# Tuning a nanobody against ribonuclease P protein component 2

The target is ribonuclease P protein component 2 from Aeropyrum pernix.

Target sequence: MRLRRLAGRRPRRRYVAFEVLSLDGPPPGKGEFEEALRGVYLKAFGAESLALARPRIVYYEEESGRGVVAVVRDYRYHILAALGLVRMAGGRRVLVVPLRTSGTVKGALRAFRSPGAPGRGGV

Starting nanobody, numbered sequentially rather than by an antibody scheme: EVQLLESGGGEVQPGGSLRLSCAASGFLSGLLLMSWYRQAPGKQREWVSTIASGGTTSYAESVKGRFTISRDNAKNTLYLQMSSLRAEDTAVYYCATRVLRPPSPGSLTVESYWGQGTLVTVKP

The two are predicted to dock like this:
């Protein structure tokens, strides 16, 4: 175990499913949310943490605000905190609700068995 | 499971007022926000107003200053007070909620519940 970690370990990832609830109309776009999330992460944890954590939105449904962020495993709690720190994205006030953490994207996506956000045609 | 029932729609002259109600029942634990949406004939449904569980309110620009959202927590009823009504406010108005649910240990979802709508017609 220790030798594998020293000799060529690949970073393990975690995937956090979340939903962005907009208080000011439709949810923000993917780029708007990514910018906000990166900004709060940087402010809270600094540039070195951000560079090591490498958060990346790997799924985002703009109609509902449903998304999945990938992060290096050791930084899973940093990304959970950062999600809760996002208060504004794309000029809209938002509430970000973390839903499920999984070792796979498929596992994280199981959080989204319900229809999409109100006003986007889902029930 | 949440049930929503809208009422208070009807016909009104321009400049008039109406008060819409949305009675919520069922398992209301985990309620995050309640909203009004509207859909005019041939158009996409659009957001009108939201009240968060903590009381924060917000409004679409087209209704700001004319519409007021409120909630009676004791009755679990959402209201939309509409004034200075215009022909472009003619639409079916829908009540909606977003509710946090734990479908299994260690997992959450945000579920959406919708009413059937109530028609508001503003005559020319």
């Amino acid at each position: 175990m220790r030798l594998r970690r020293l000799a060529g370990r690949r970073p393990r990832r975690r995937y956090v499913a979340f939903e962005v609830l907009s208080l000011d109309g439709p949810p923000p776009g993917k780029g708007e949310f990514e910018e906000a999330l990166r900004g709060v992460y940087l402010k809270a944890f600094g540039a070195e943490s951000l560079a090591l954590a490498r958060p990346r939105i790997v799924y985002y449904e703009e109609e509902s605000g449903r998304g999945v962020v990938a992060v290096v495993r050791d930084y899973r709690y940093h990304i959970l905190a950062a999600l809760g720190l996002v208060r504004m994205a794309g000029g809209r006030r938002v509430l970000v609700v973390p839903l499920r953490t999984s070792g796979t994207v498929k596992g994280a996506l199981r959080a989204f068995r319900s229809p999409g956000a109100p006003g986007r045609g889902g029930v | 499971e949440v049930q929503l029932l809208e009422s208070g729609g009807g016909e009104v002259q321009p400049g008039g007022s109406l008060r819409l109600s949305c009675a919520a029942s069922g398992f209301l634990s985990g309620l995050l926000l309640m909203s009004w949406y509207r859909q005019a004939p041939g158009k996409q449904r659009e957001w009108v107003s939201t009240i968060a569980s903590g009381g924060t309110t917000s409004y679409a620009e087209s209704v700001k200053g004319r519409f007021t959202i409120s909630r009676d927590n004791a009755k679990n009823t959402l209201y939309l007070q509409m004034s200075s009504l215009r022909a472009e406010d003619t639409a079916v108005y829908y009540c909606a909620t977003r509710v946090l649910r734990p479908p299994s240990p260690g997992s959450l979802t945000v579920e959406s519940y919708w009413g059937q709508g109530t028609l508001v017609t503003v005559k020319p």

All structures and effects here come from comparing computed predictions, not from measurements.

## The CDR contacts along the target's strands

Round 1 makes S58G/S107D/L108Y. In CDR2, Ser58 hydrogen-bonds to the backbone of target Leu23. In CDR3, Ser107 hydrogen-bonds to target Arg100, while Leu108 rests against target Leu99 and pairs with its backbone. The new binder is predicted to bind more avidly than the starting one and becomes the current lead.

Asp107 forms a salt bridge with target Arg100, Tyr108 keeps both leucine contacts, and Gly58 gives up the hydrogen bond. Charge pairing or extra room at 58 may help, but neither is tested alone.

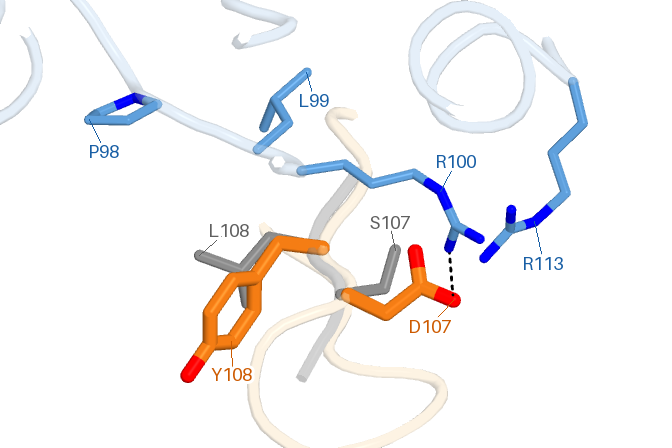
L108Y and S107D near target Leu99 and Arg100, with old side chains gray, new ones orange and target residues blue. Dashes in these pictures mark polar contacts in a single prediction; a bond that most other predictions lack is treated as absent in the text.

Round 2 tries L33Y/Y108I/E111S. Leu33 sits against target Leu21, Tyr108 lies on target Leu99, and Glu111 hydrogen-bonds to target Ser114. With these changes, the nanobody becomes a far weaker binder in the prediction. It cannot be placed reliably, so crowding by the larger Tyr33 is only a guess.

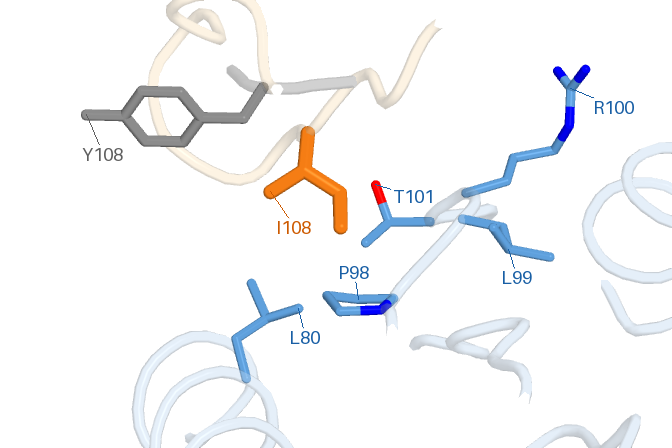
Y108I near target Leu80 and Leu99, with the old binder laid onto the new pose.

Round 3 brings L31V/T56E. Leu31 has no lasting contact, and Thr56 only grazes target Leu23 and Arg93. Predicted binding improves, and both changes are carried forward. The contacts look much as before and do not explain the gain, though Glu56 may feel the positive charge of target Arg93.

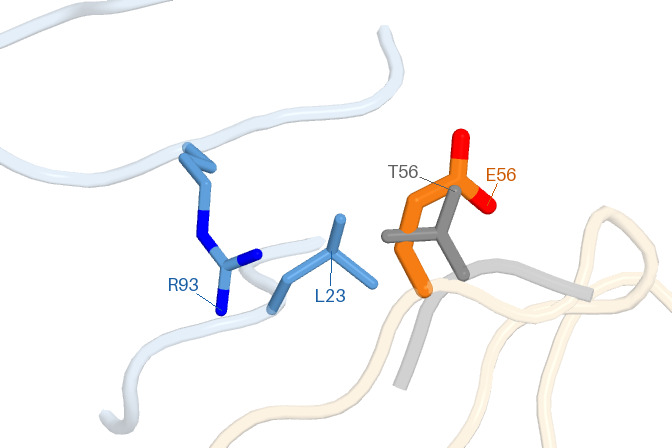
T56E beside target Leu23 and Arg93.

Round 4 tests V99A/D107T/V110I. Val99 makes no stable contact, Asp107 pairs with target Arg100, and Val110 leans on target Glu19 and Val97. The changes are expected to leave binding about as tight, so the lead stands.

Thr107 hydrogen-bonds to target Arg100, Ile110 additionally reaches target Leu21 and Leu99, and Ala99 stays uninvolved. Added contacts here and elsewhere may offset the lost salt bridge, or that bridge may be worth little.

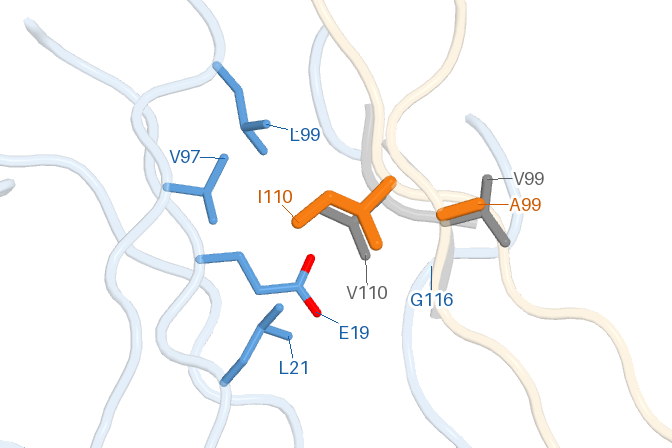
V110I and V99A with target Glu19, Leu21, Val97 and Leu99.

Round 5 combines G58Y/Y108L. Gly58 skims target Leu23, Asp24 and Arg93, and Tyr108 holds target Leu99. This binder should, by prediction, bind far less avidly than the current lead. It docks differently, with Tyr58 on target Leu23 and Leu95 and Leu108 on target Tyr77. Leucine fits at 108 in the starting design, so the ring at 58 is the likelier cause.

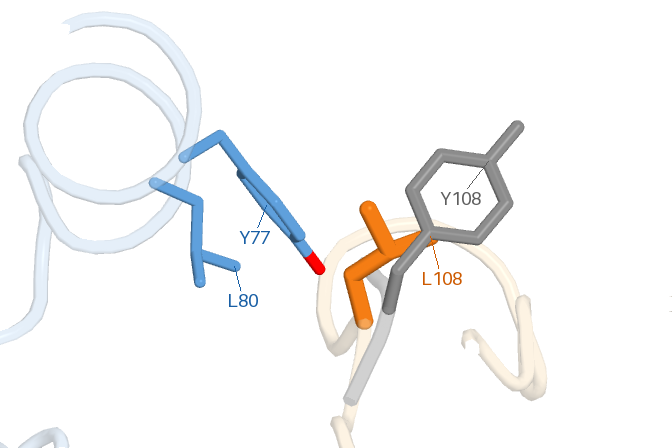
Y108L near target Tyr77 and Leu80, with the old binder overlaid on the new pose.

## CDR3 around target Leu99 and Arg100

Round 6 introduces G106D/Y108L/V110I. Gly106 brushes target Leu99, Arg100 and Thr101, Tyr108 lies on target Leu99, and Val110 meets target Glu19 and Val97. The modelled nanobody probably becomes a weaker binder. Leu108 keeps the backbone pairing, Ile110 packs more widely and Asp106 remains peripheral, so no lost contact explains it. The loop may prefer glycine's flexibility at 106, and binder Arg98 now approaches the like-charged target Arg66.

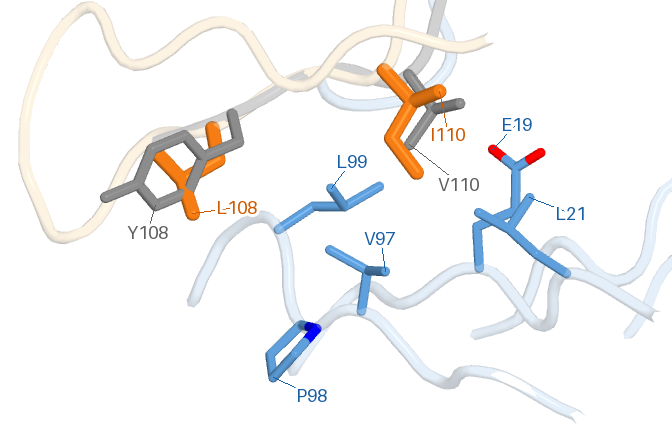
V110I and Y108L with target Glu19, Leu21, Val97 and Leu99.

Round 7 makes G106W/Y108M/V110Y, replacing the same residues along target Glu19, Val97 and Leu99. Binding-wise, the variant is predicted to be severely impaired. No dependable pose emerges. Large rings in place of Gly106 and Val110 plausibly keep the loop from lying against the target's strand.

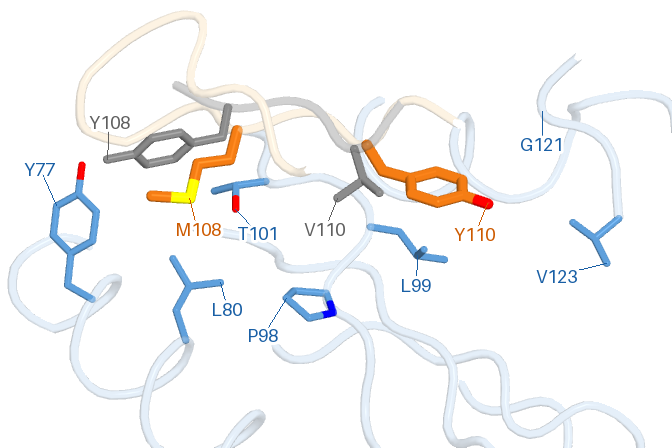
Y108M and V110Y near target Tyr77, Leu80 and Leu99, with the old binder superposed on the new pose.

Round 8 tries G58F/L100W/Y108L. Gly58 lies lightly by target Leu23, Asp24 and Arg93, Leu100 grazes target Val97 and Leu99, and Tyr108 pairs with target Leu99. The changes are expected to leave the nanobody binding much less tightly. Its placement is uncertain, but a ring at 58 echoes round 5, and Trp100 could add to the crowding.

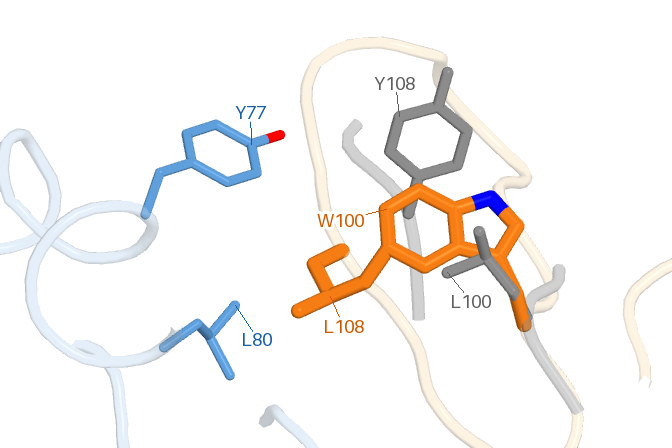
Y108L and L100W near target Tyr77 and Leu80, with the old binder laid onto the new pose.

Round 9 tests G30N/D107G/Y108L. Gly30 has no consistent partner, while Asp107 and Tyr108 engage target Arg100 and Leu99. This binder is predicted to bind less avidly than the current lead.

Asn30 remains uninvolved and Leu108 keeps its contacts, but Gly107 cannot form a salt bridge. The bridge between binder Arg98 and target Glu19 also disappears, and losing both may explain the drop.

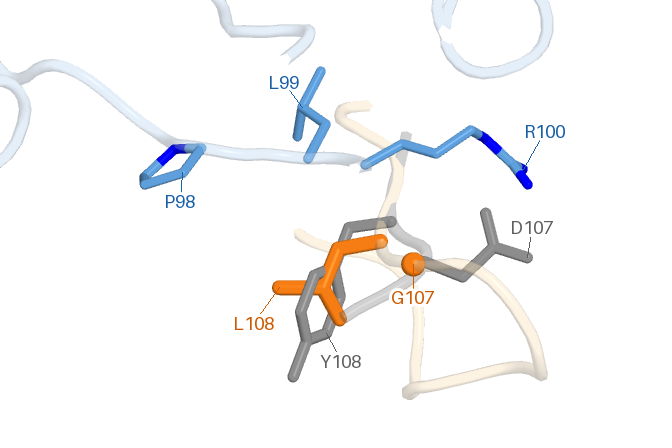
Y108L and D107G beside target Pro98, Leu99 and Arg100.

Round 10 makes P102V/P103V, replacing CDR3 prolines that have no steady hold on the target. Once the valines are in, the nanobody is computed to be a tighter binder, and it becomes the current lead.

Val102 stays off the interface and Val103 just reaches target Arg113. However, Asp107 now packs against target Arg100, and Thr109 hydrogen-bonds to the backbone of target Ala111. Proline restricts backbone geometry, so removing the pair may let the neighboring residues settle.

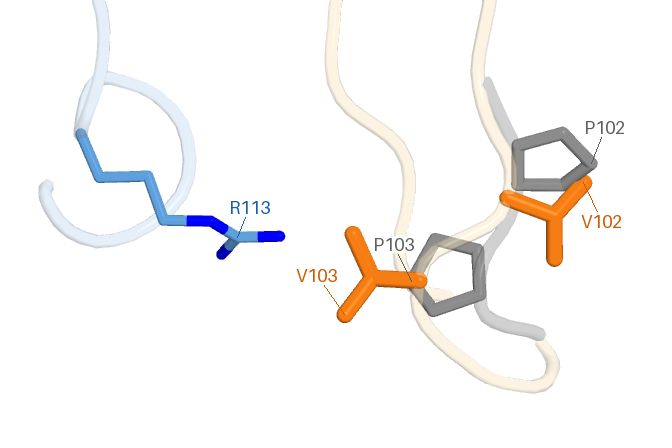
P103V and P102V with target Arg113.

## The charged contacts and the patch at target Leu21 and Leu23

Round 11 brings E56W/R98V/Y108W. In the current lead, Glu56 lies against target Leu23 and salt-bridges target Arg93. Arg98 pairs with target Glu19 and rests on target Pro118, while Tyr108 holds target Leu99. Predicted binding is heavily impaired, with no trustworthy pose. Removing two charge pairs while adding two bulky rings offers several possible causes.

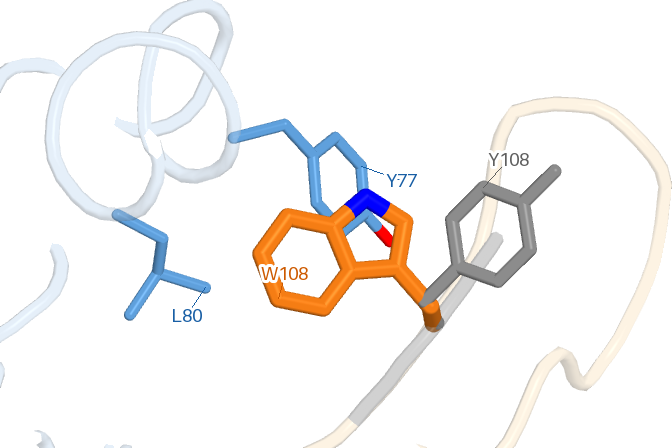
Y108W near target Tyr77 and Leu80, with the old binder overlaid on the new pose.

Round 12 tries T50Y/R98I. Thr50 brushes target Leu23, and Arg98 engages target Glu19 and Pro118. The pair is expected to leave the nanobody binding far less tightly. It adopts another pose, with Tyr50 on target Leu95 and Ile98 on target Val97. As in round 11, a hydrophobic residue seems a poor substitute for Arg98, though Tyr50 may share the blame.

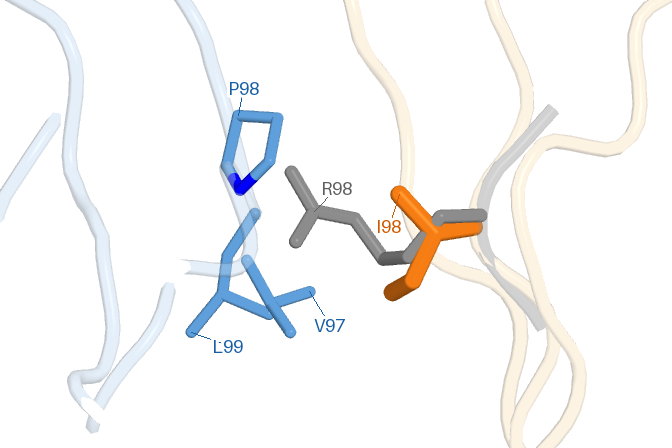
R98I near target Val97, Pro98 and Leu99, with the old binder superposed on the new pose.

Round 13 tests D107E/Y108L, at the residues facing target Arg100 and Leu99. This binder should bind about as avidly as the current lead in the prediction, and it is not adopted. Glu107 keeps the salt bridge, and Leu108 keeps the packing and backbone bond. That bond needs no particular side chain, which suggests that Y108L is not the main problem in earlier rounds.

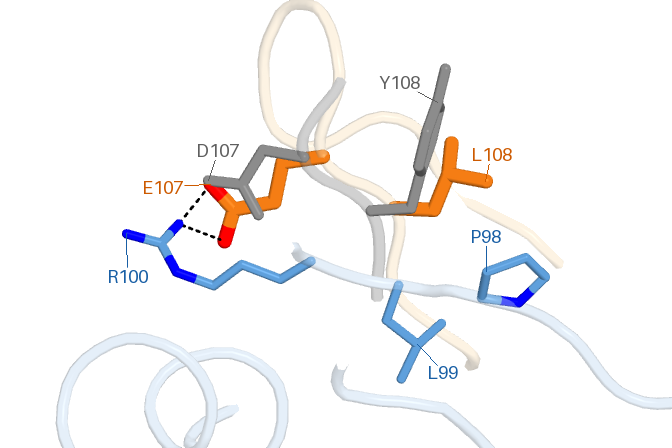
Y108L and D107E beside target Pro98, Leu99 and Arg100.

Round 14 makes E56D/T57Y. Glu56 contacts target Leu23 and Arg93, and Thr57 makes a backbone hydrogen bond to that arginine. With these changes, the nanobody is predicted to become a weaker binder. Tyr57 preserves the backbone bond, but the shorter Asp56 loses the salt bridge. Binder Leu32 and Trp47 also come off target Leu95 and Leu23, respectively, so disturbed packing may matter as much as charge.

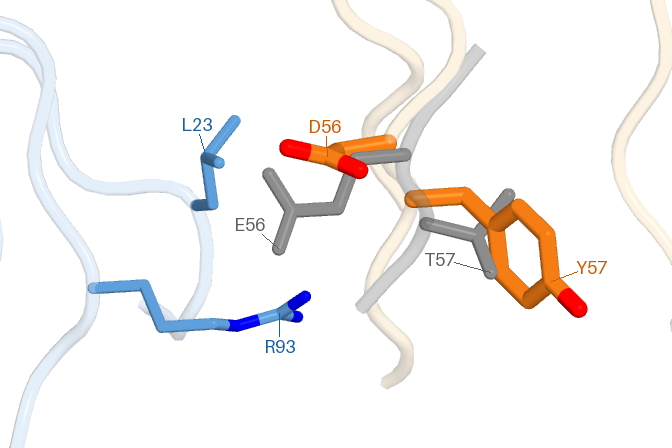
E56D and T57Y beside target Leu23 and Arg93.

Round 15 combines L33F/A96L. Leu33 presses on target Leu21, and Ala96 has no regular contact. In terms of computed binding, the variant is greatly impaired, and its docking is unresolved. Together with round 2, this hints that position 33 lacks room for a ring, although Leu96 could also disturb the base of CDR3.

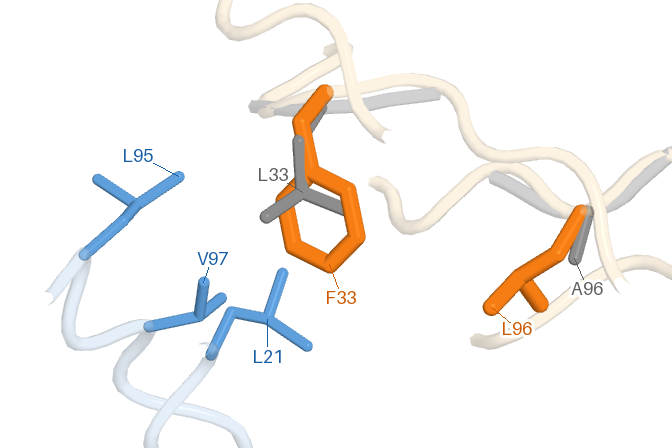
L33F and A96L near target Leu21, Leu95 and Val97, with the old binder laid onto the new pose.

Round 16 introduces E56S/D107G, replacing the salt-bridge partners of target Arg93 and Arg100. The changes are expected to leave binding about as tight, and the lead is retained.

Both bridges vanish, but the pose shifts, bringing binder Thr50 onto target Leu23 and binder Glu111 onto target Gly119 and Arg120. That packing may compensate, so neither bridge appears indispensable.

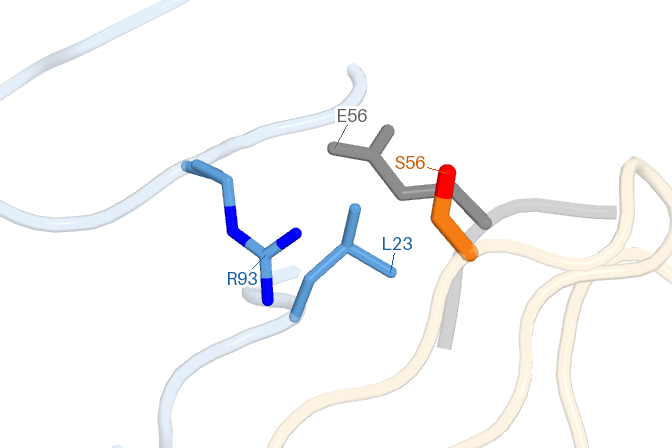
E56S beside target Leu23 and Arg93.

Round 17 tries G58E/T109G. Gly58 skims target Leu23, Asp24 and Arg93, and Thr109 bonds to the backbone of target Ala111. This binder is predicted to bind less avidly than the current lead.

Glu58 gains a salt bridge to target Arg93, but the nanobody shifts and Thr57 loses its backbone bond to that residue. Gly109 also drops the bond to target Ala111. The new contacts apparently do not repay those lost.

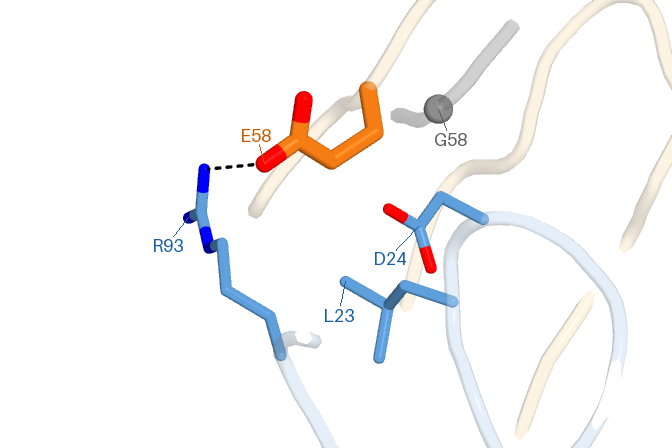
G58E with target Leu23, Asp24 and Arg93.

## The interface as a whole

The best design is the lead from round 10, carrying L31V/T56E/S58G/P102V/P103V/S107D/L108Y. It is predicted to bind far more tightly than the starting nanobody, through a confidently modelled interface.

Final sequence: EVQLLESGGGEVQPGGSLRLSCAASGFLSGVLLMSWYRQAPGKQREWVSTIASGGETGYAESVKGRFTISRDNAKNTLYLQMSSLRAEDTAVYYCATRVLRVVSPGDYTVESYWGQGTLVTVKP

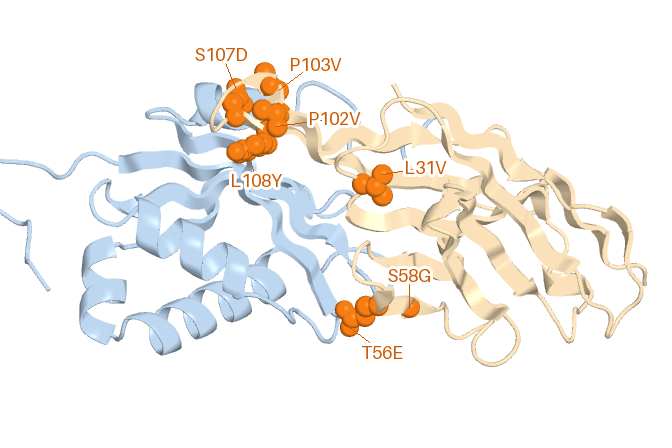
The final complex, with the target pale blue, the binder pale orange and side chains that differ from the start as orange spheres.

Because every change comes in a group, preferences at single positions are inferences. The predictions favor aliphatic side chains at binder positions 32, 33 and 110, covering target Leu21, Leu95 and Val97, and an arginine at 98 opposite target Glu19. They favor keeping the backbone bonds from binder 57 and 108 to target Arg93 and Leu99, with tyrosine or leucine at 108. Framework Trp47 covers the target's Leu23 loop, while binder Arg45, Tyr94 and Trp114 hold the target's C-terminal tail.

Glutamate at binder 56 and an acid at 107 suit target Arg93 and Arg100, though both seem replaceable. The predictions also favor glycine at 58 and valines over prolines at 102 and 103. They disfavor designs that swap Arg98 for a hydrophobic residue or put aromatic rings at 33 or 58, and they give no advantage to new contacts that come with pushing the nanobody out of its pose.